The nanobody covers a patch of beta strands and adjoining loops on a YscD cytoplasmic domain-containing protein from Gammaproteobacteria incertae sedis. Small hydrophobic and polar side chains line the patch, with charged residues around its edge.

Target: MEELVVQVGTRHGRVAEVFRSGGERITFGRGYDNSLILTDPYIAPTQVAVEQRDGEWFVDVLDDTNPTRLNSHEISGAGHAIASGDQLSIGRSRLTLFSSSQPV

Starting nanobody: QVQLQESGGGLEQPGGSLRLSCATSGVLSNLVSIGWYRQAPGKQRELVATFQSNGIRLYADFVEGRFTISRDNAKNTVYLQMNGLRPEDTAVYYCHALLLDPSLSRFVDYWGQGTQVTVSS

Computed backbone of the complex, before any changes:
Amino acid sequence: MEELVVQVGTRHGRVAEVFRSGGERITFGRGYDNSLILTDPYIAPTQVAVEQRDGEWFVDVLDDTNPTRLNSHEISGAGHAIASGDQLSIGRSRLTLFSSSQPV
Amino acid sequence: QVQLQESGGGLEQPGGSLRLSCATSGVLSNLVSIGWYRQAPGKQRELVATFQSNGIRLYADFVEGRFTISRDNAKNTVYLQMNGLRPEDTAVYYCHALLLDPSLSRFVDYWGQGTQVTVSS
């Protein structure tokens, strides 16, 4: 089972937490039933899912009321591939993603 | 084999300074991050500061600008400069590295032995 590490920070360089999961589908949002709970009014109750498909990781945008950015690009919809070191921006959070299936 | 060796802990007065050093040995291939955690008596280990492989530096909220993480690649050493020390900073400080082990497709944690920082009340 491959792993995902998410290092959560803000645009001001503060670390909120380091999240580590071996699950195949991980959700990020403000709601309490997410895998990673991000307490931020500009983050939807469930905003993104990060899901493993065929040994690779993808970001699916589940709620686009507020923007989701992967690196410098606003994204919507499903199927956005992740490379280790990629930065996902939602609300005031900057999430650096590392996949165990890819070199760092 | 990666090994981490902390030094620089000690006893300080409130408002004082210490610089912690973490000497690294072995190959740091596929490094995700390297940094510092601390554990005070009766508390869980908590992240203090980390240096990500992409160059980003992150700090816990309680740092409040008082600590600075830095890295000297020529010396294979990571530093934590601690200024404005407070009694609540009293803890064992651990160097921590997170690496990818590609043969296992797993992230592996490496920890030092810890160095005690004590700030008098």
């Amino acid at each position: 089972m491959e792993e995902l590490v998410v290092q959560v920070g803000t645009r001001h360089g503060r670390v909120a937490e380091v999240f580590r999961s071996g699950g195949e589908r991980i959700t990020f949002g403000r709601g309490y039933d997410n895998s990673l709970i991000l307490t931020d009014p500009y983050i939807a109750p469930t905003q993104v899912a990060v899901e493993q498909r065929d040994g690779e990781w993808f970001v699916d945008v589940l709620d686009d009321t507020n923007p989701t950015r992967l690196n410098s690009h606003e994204i919507s919809g499903a199927g956005h591939a992740i490379a280790s070191g990629d930065q996902l921006s939602i609300g005031r959070s900057r999430l650096t993603l590392f996949s165990s299936s890819q070199p760092v | 084999q990666v090994q981490l060796q902390e030094s620089g802990g000690g006893l300080e007065q409130p408002g004082g300074s210490l610089r912690l050093s973490c000497a690294t040995s072995g190959v740091l291939s596929n490094l995700v991050s390297i940094g510092w955690y601390r554990q005070a008596p009766g508390k869980q280990r908590e992240l203090v500061a980390t240096f990500q492989s992409n160059g980003i530096r992150l700090y816990a909220d309680f740092v409040e600008g008082r600590f600075t993480i830095s890295r000297d690649n020529a010396k294979n050493t990571v530093y934590l400069q601690m200024n404005g020390l407070r009694p609540e900073d009293t803890a064992v400080y651990y160097c921590h590295a997170l690496l990818l082990d590609p043969s296992l497709s797993r992230f592996v944690d490496y920890w030092g032995q810890g160095t005690q920082v004590t700030v008098s009340s």

All structures here are models, and every verdict on binding is a prediction from the modeled interface, with nothing measured. Numbering is sequential along each chain. Each variant mutates the reference, the best nanobody so far, and is compared with it.

V32I with I56F gives a poorer predicted binder. In CDR1, Ile32 meets target Phe98 and Val104 just as valine did, while Phe56 in CDR2 leans more fully on target Gln87. The nanobody's Leu100 loses target Val104, so the extra bulk may disturb neighboring packing.

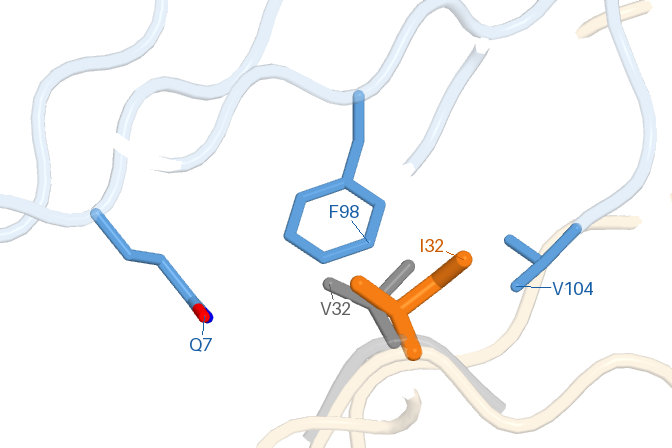
V32I near target Gln7, Phe98 and Val104, with the old side chain gray, the new one orange and target residues blue. Here and below, any dashes link polar atoms that lie close in one sampled model; the text counts only contacts that most of the models share.

L98F with R106N is predicted to be very harmful. These CDR3 positions originally rest against target Val5 and Glu3, respectively. The variant has no reliable placement on the target, so contacts cannot identify the culprit.

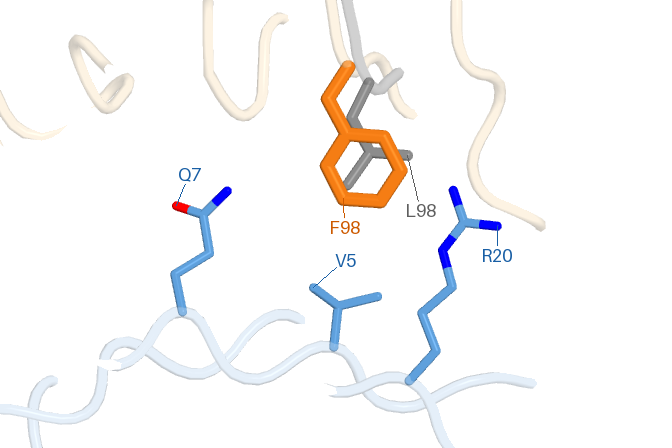
L98F beside target Val5, Gln7 and Arg20.

V32W plus R106Y makes a much poorer predicted binder, again without a trustworthy pose. Tryptophan may be too large for valine's place against target Phe98 and Val104, but tyrosine also removes a positive charge beside target Glu3.

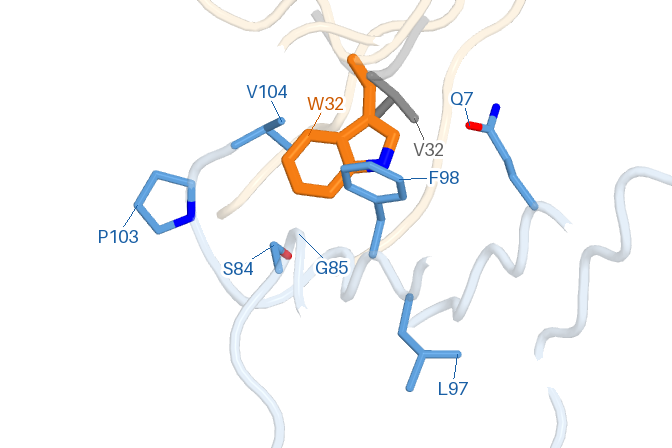
V32W laid onto the reference pose, with target residues including Phe98 and Val104.

Y59T with F107L is predicted to do severe harm, and the docking becomes uncertain. Tyr59 in CDR2 makes backbone hydrogen bonds with target Gly13 and Val15, which threonine could in principle keep. Phe107 in CDR3 spreads across target Glu3, Val5 and Phe98 through Ser100, a space leucine may fill poorly.

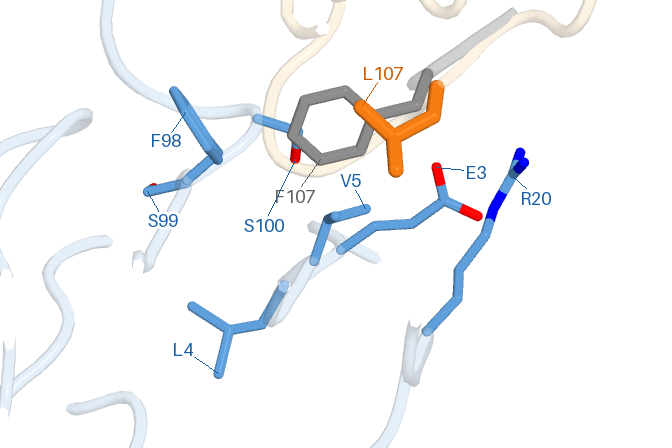
F107L laid onto the reference pose among target Glu3, Val5, Phe98 and their neighbors.

L100F with F107P yields a far poorer predicted binder with no dependable pose. Leu100 normally lies against target Ser100 and Val104. At nanobody position 107, proline removes both the aromatic ring and the backbone NH, plausibly disrupting the hydrogen bond to target Glu3.

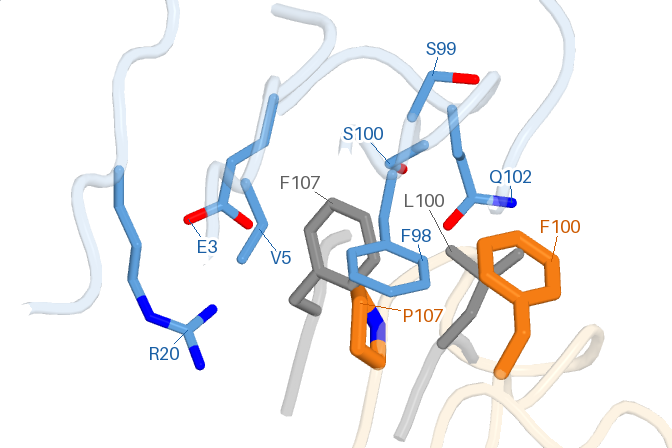
F107P and L100F, with target residues including Glu3, Phe98 and Ser100.

Q52N with S105R is predicted to be helpful. The shorter Asn52 in CDR2 keeps the hydrogen bond to target Gln7 but gives up target Thr96. Arg105 in CDR3 retains the backbone hydrogen bond to target Ser100 and adds packing and a salt bridge with target Glu2. That charge pairing could help, though neither mutation is tested alone. Both enter the reference.

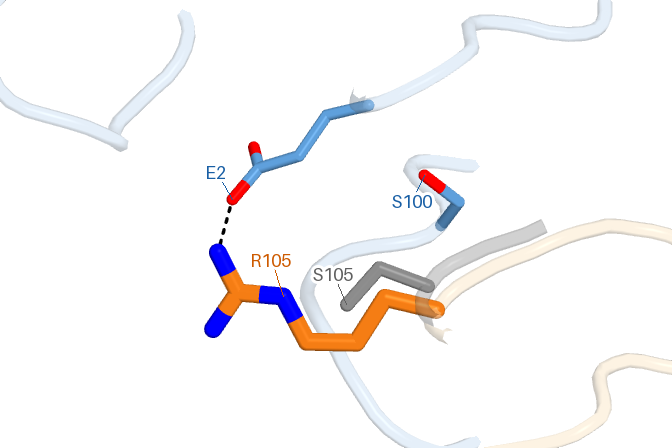
S105R beside target Glu2 and Ser100.

S53N is a poorer predicted binder. Serine in this CDR2 position only grazes target Phe98 and Val104, whereas asparagine presses against them. Meanwhile, the nanobody's Ser33 and Asn52 lose their hydrogen bonds to target Gln7, and its Asn54 loses one to the target Gly85 backbone. The larger side chain seems to nudge its neighbors out of position.

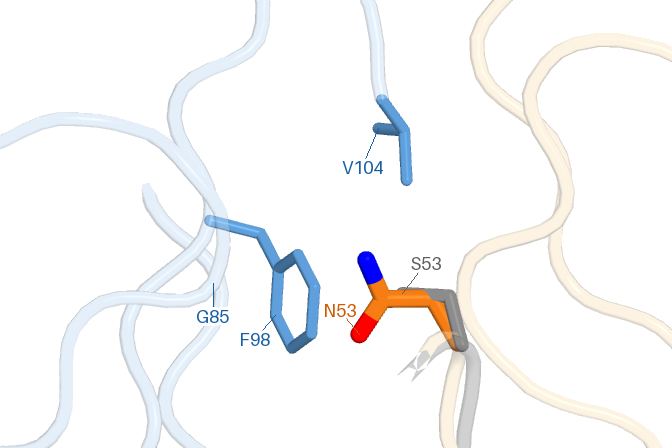
S53N near target Gly85, Phe98 and Val104.

Y59F with L98F is predicted to be harmful. Phe59 keeps the backbone pairing, and the nanobody's Phe98 reaches target Arg20 as well as Val5. However, framework Asp61 loses its salt bridge to target Arg14, and Phe107 slips off target Leu4, suggesting a shifted fit.

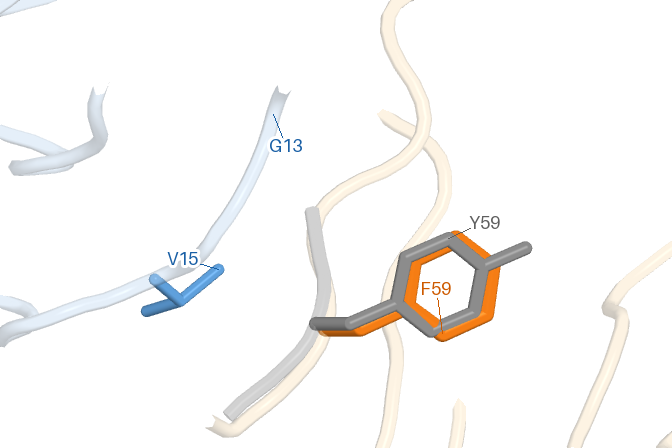
Y59F beside target Gly13 and Val15.

S33I with R106K makes a better predicted binder. In CDR1, Ile33 trades serine's hydrogen bond to target Gln7 for packing against that residue and Val18. The nanobody's Thr50 now hydrogen-bonds to Gln7, so this polar side chain appears to gain cover while staying satisfied. Lys106 gives up arginine's salt bridge to target Glu3, which makes Ile33 the likelier contributor. Both mutations are carried forward.

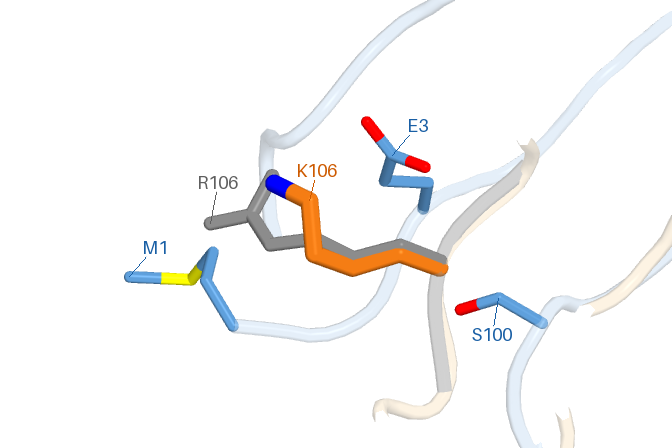
R106K near target Met1, Glu3 and Ser100.

I33T with R105S gives a poorer predicted binder. Thr33 leaves target Val18 and only brushes Gln7, which also loses its hydrogen bond from the nanobody's Thr50. Ser105 keeps its backbone bond but cannot reach target Glu2. Either loss could matter.

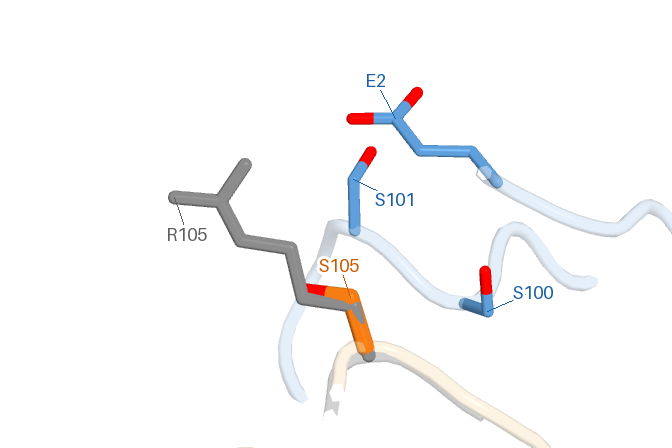
R105S beside target Glu2, Ser100 and Ser101.

L100Y with K106R is predicted to be harmful. Tyr100 adds contact with target Gln102 and Pro103 and a hydrogen bond to the target Ser100 backbone, while Arg106 stays as peripheral as lysine. Nearby, Arg105 stops packing against target Glu2 and Phe107 leaves target Leu4. The new contacts may come at the expense of how CDR3 sits.

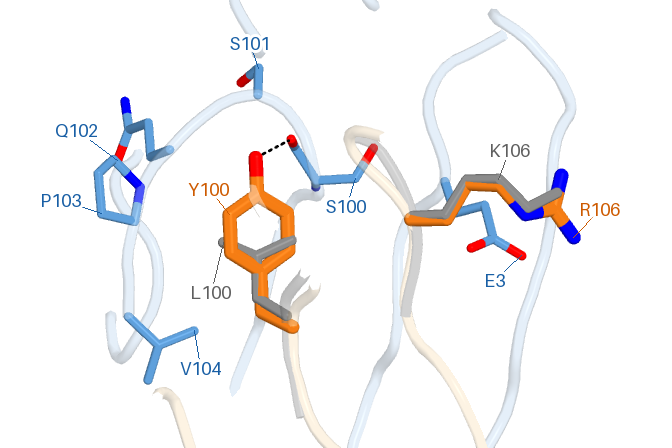
L100Y and K106R near target Glu3 and Ser100 through Val104.

L98I is predicted to be helpful and joins the reference. Isoleucine contacts target Val5 as leucine did, and framework Leu47 picks up target Glu17. A beta-branched side chain may steady the base of CDR3, but the contacts explain little of the gain.

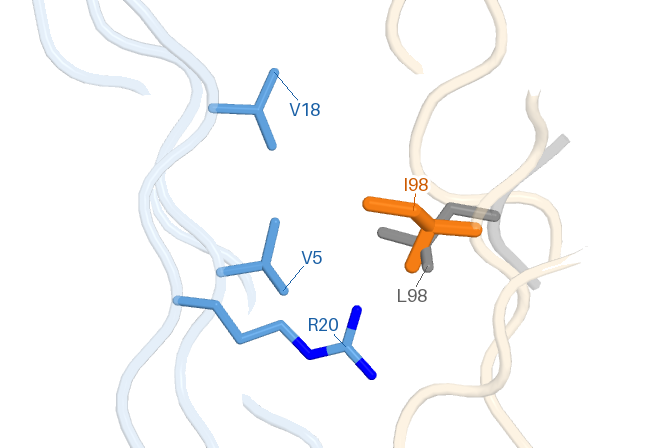
L98I beside target Val5, Val18 and Arg20.

S53Y with F107Y is a much poorer predicted binder. Tyr53 rests on target Val104, which the nanobody's Leu100 abandons for target Pro103. Tyr107 hydrogen-bonds to the backbone of target Phe98 through Ser100 but no longer packs against Leu4, Phe98 or Ser99. Crowding at either site could outweigh the added bonds.

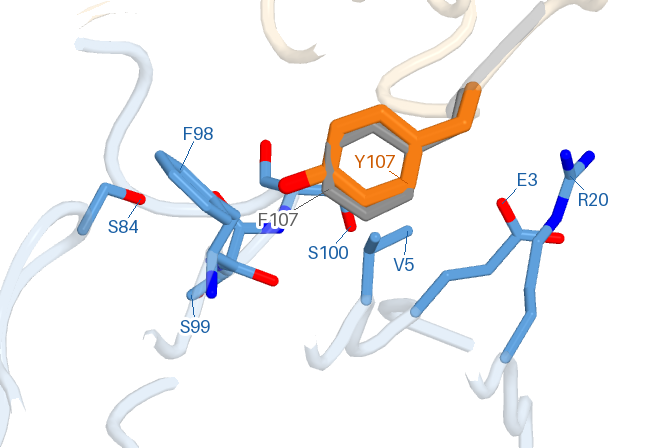
F107Y among target residues including Glu3, Val5, Arg20 and Phe98 through Ser100.

S53M is predicted to be harmful. Methionine lies against target Phe98 and Val104, and the nanobody's Asn30 and Ile33 gain contacts there too. These changes do not explain the decline, although asparagine's similar result suggests that the position favors a small residue.

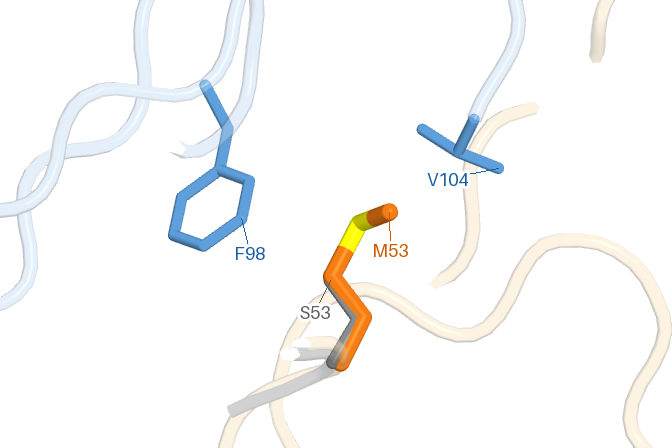
S53M beside target Phe98 and Val104.

T50D with S53D produces a far poorer predicted binder that cannot be placed with confidence. One aspartate replaces a hydrogen-bond partner of target Gln7, and the other would sit near hydrophobic target Phe98 and Val104. Burying these CDR2 charges without positive partners is probably costly.

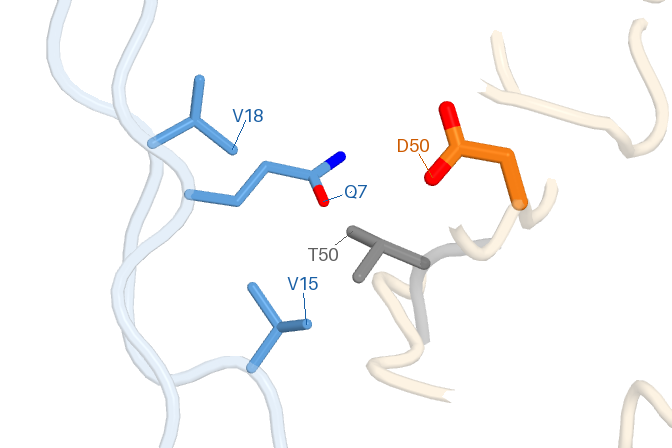
T50D near target Gln7, Val15 and Val18.

N54W with F107G is predicted to be very harmful, leaving no credible pose. Tryptophan replaces the CDR2 amide that bonds to the target Gly85 backbone. Glycine strips away Phe107's broad packing and probably loosens CDR3.

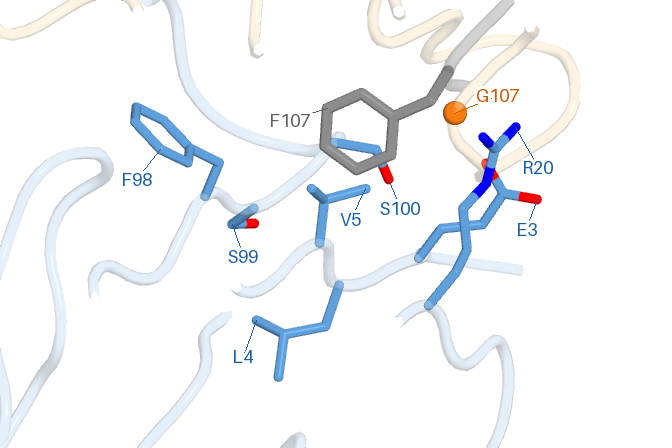
F107G laid onto the reference pose among target Glu3, Leu4, Val5, Phe98 and their neighbors.

R105S with K106R is predicted to be harmless, with no real gain, so the reference stays. Ser105 loses the salt bridge to target Glu2, while Arg106 forms one with target Glu3. One charge pair may substitute for the other. The result also points toward I33T in the earlier I33T and R105S decline, though it does not isolate that mutation.

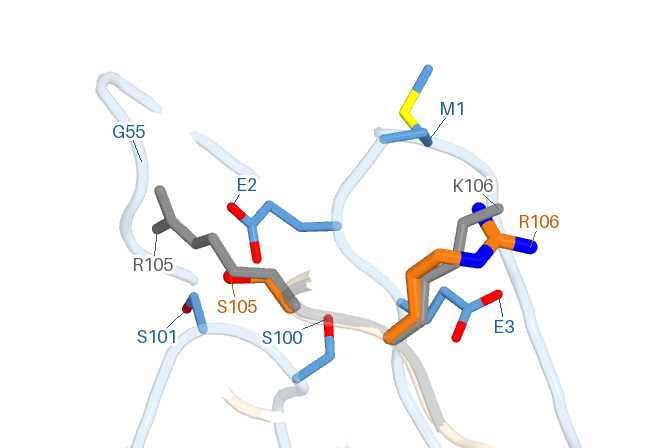
R105S and K106R, with target residues including Glu2, Glu3 and Ser100.

I56K with R57N gives a poorer predicted binder. Both CDR2 positions remain marginal, with Lys56 skimming target Gln87 and Asn57 skimming target Gly13. Neighboring Leu58 loses its packing against target Arg14, so the effect may be indirect.

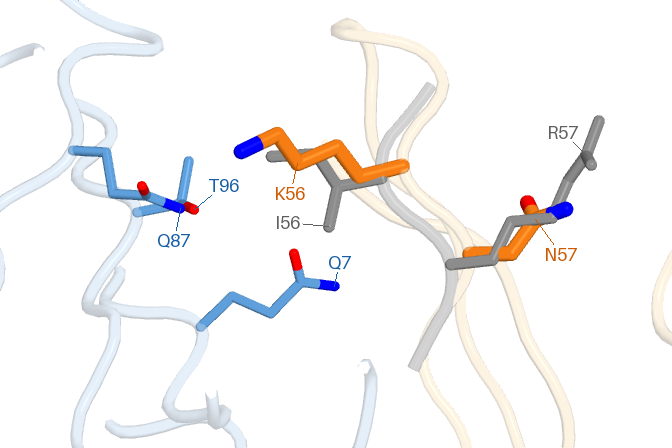
I56K near target Gln7, Gln87 and Thr96.

The best design overall carries S33I, Q52N, L98I, S105R and R106K. It is a far better predicted binder than the starting nanobody, and its interface is modeled with confidence.

Final nanobody: QVQLQESGGGLEQPGGSLRLSCATSGVLSNLVIIGWYRQAPGKQRELVATFNSNGIRLYADFVEGRFTISRDNAKNTVYLQMNGLRPEDTAVYYCHAILLDPSLRKFVDYWGQGTQVTVSS

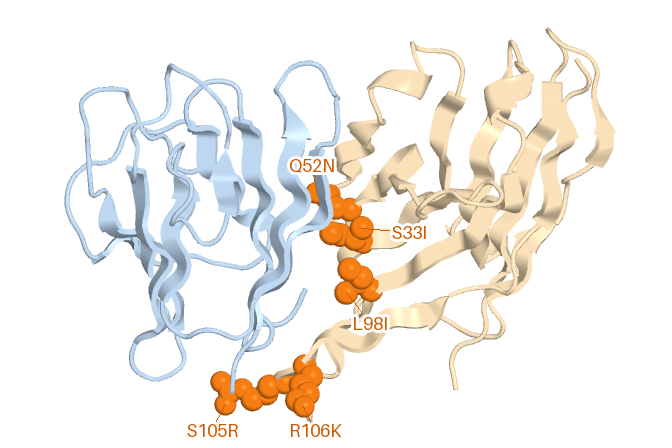
The final complex, with the target pale blue, the nanobody pale orange and the side chains that differ from the start as orange spheres.

The predictions favor compact hydrophobic side chains on this target: the nanobody's Ile33 against target Gln7 and Val18, Ile98 against target Val5, and Val32 and Leu100 beside target Val104. Phe107 looks like the CDR3 anchor, combining broad packing with backbone bonds to target Glu3 and Arg20. Every variant replacing it is a much poorer predicted binder, though each also carries another mutation.

In CDR2, the models favor small, neutral polar residues, with Thr50 and Asn52 bonding to target Gln7, Asn54 bonding to target Gly85, and serine at position 53. Further along, Leu58 packs against the target loop from Gly13 to Val15, and Tyr59 pairs with its backbone. Charges fit best around the rim, where the nanobody's Asp61 and Asp109 meet target Arg14 and Arg20, and an arginine at nanobody position 105 or 106 can reach target Glu2 or Glu3.

The predictions argue against enlarging Ser53, placing acidic residues near the center, and swapping compact side chains for aromatics. On this surface, extra contacts often come with a poorer predicted fit.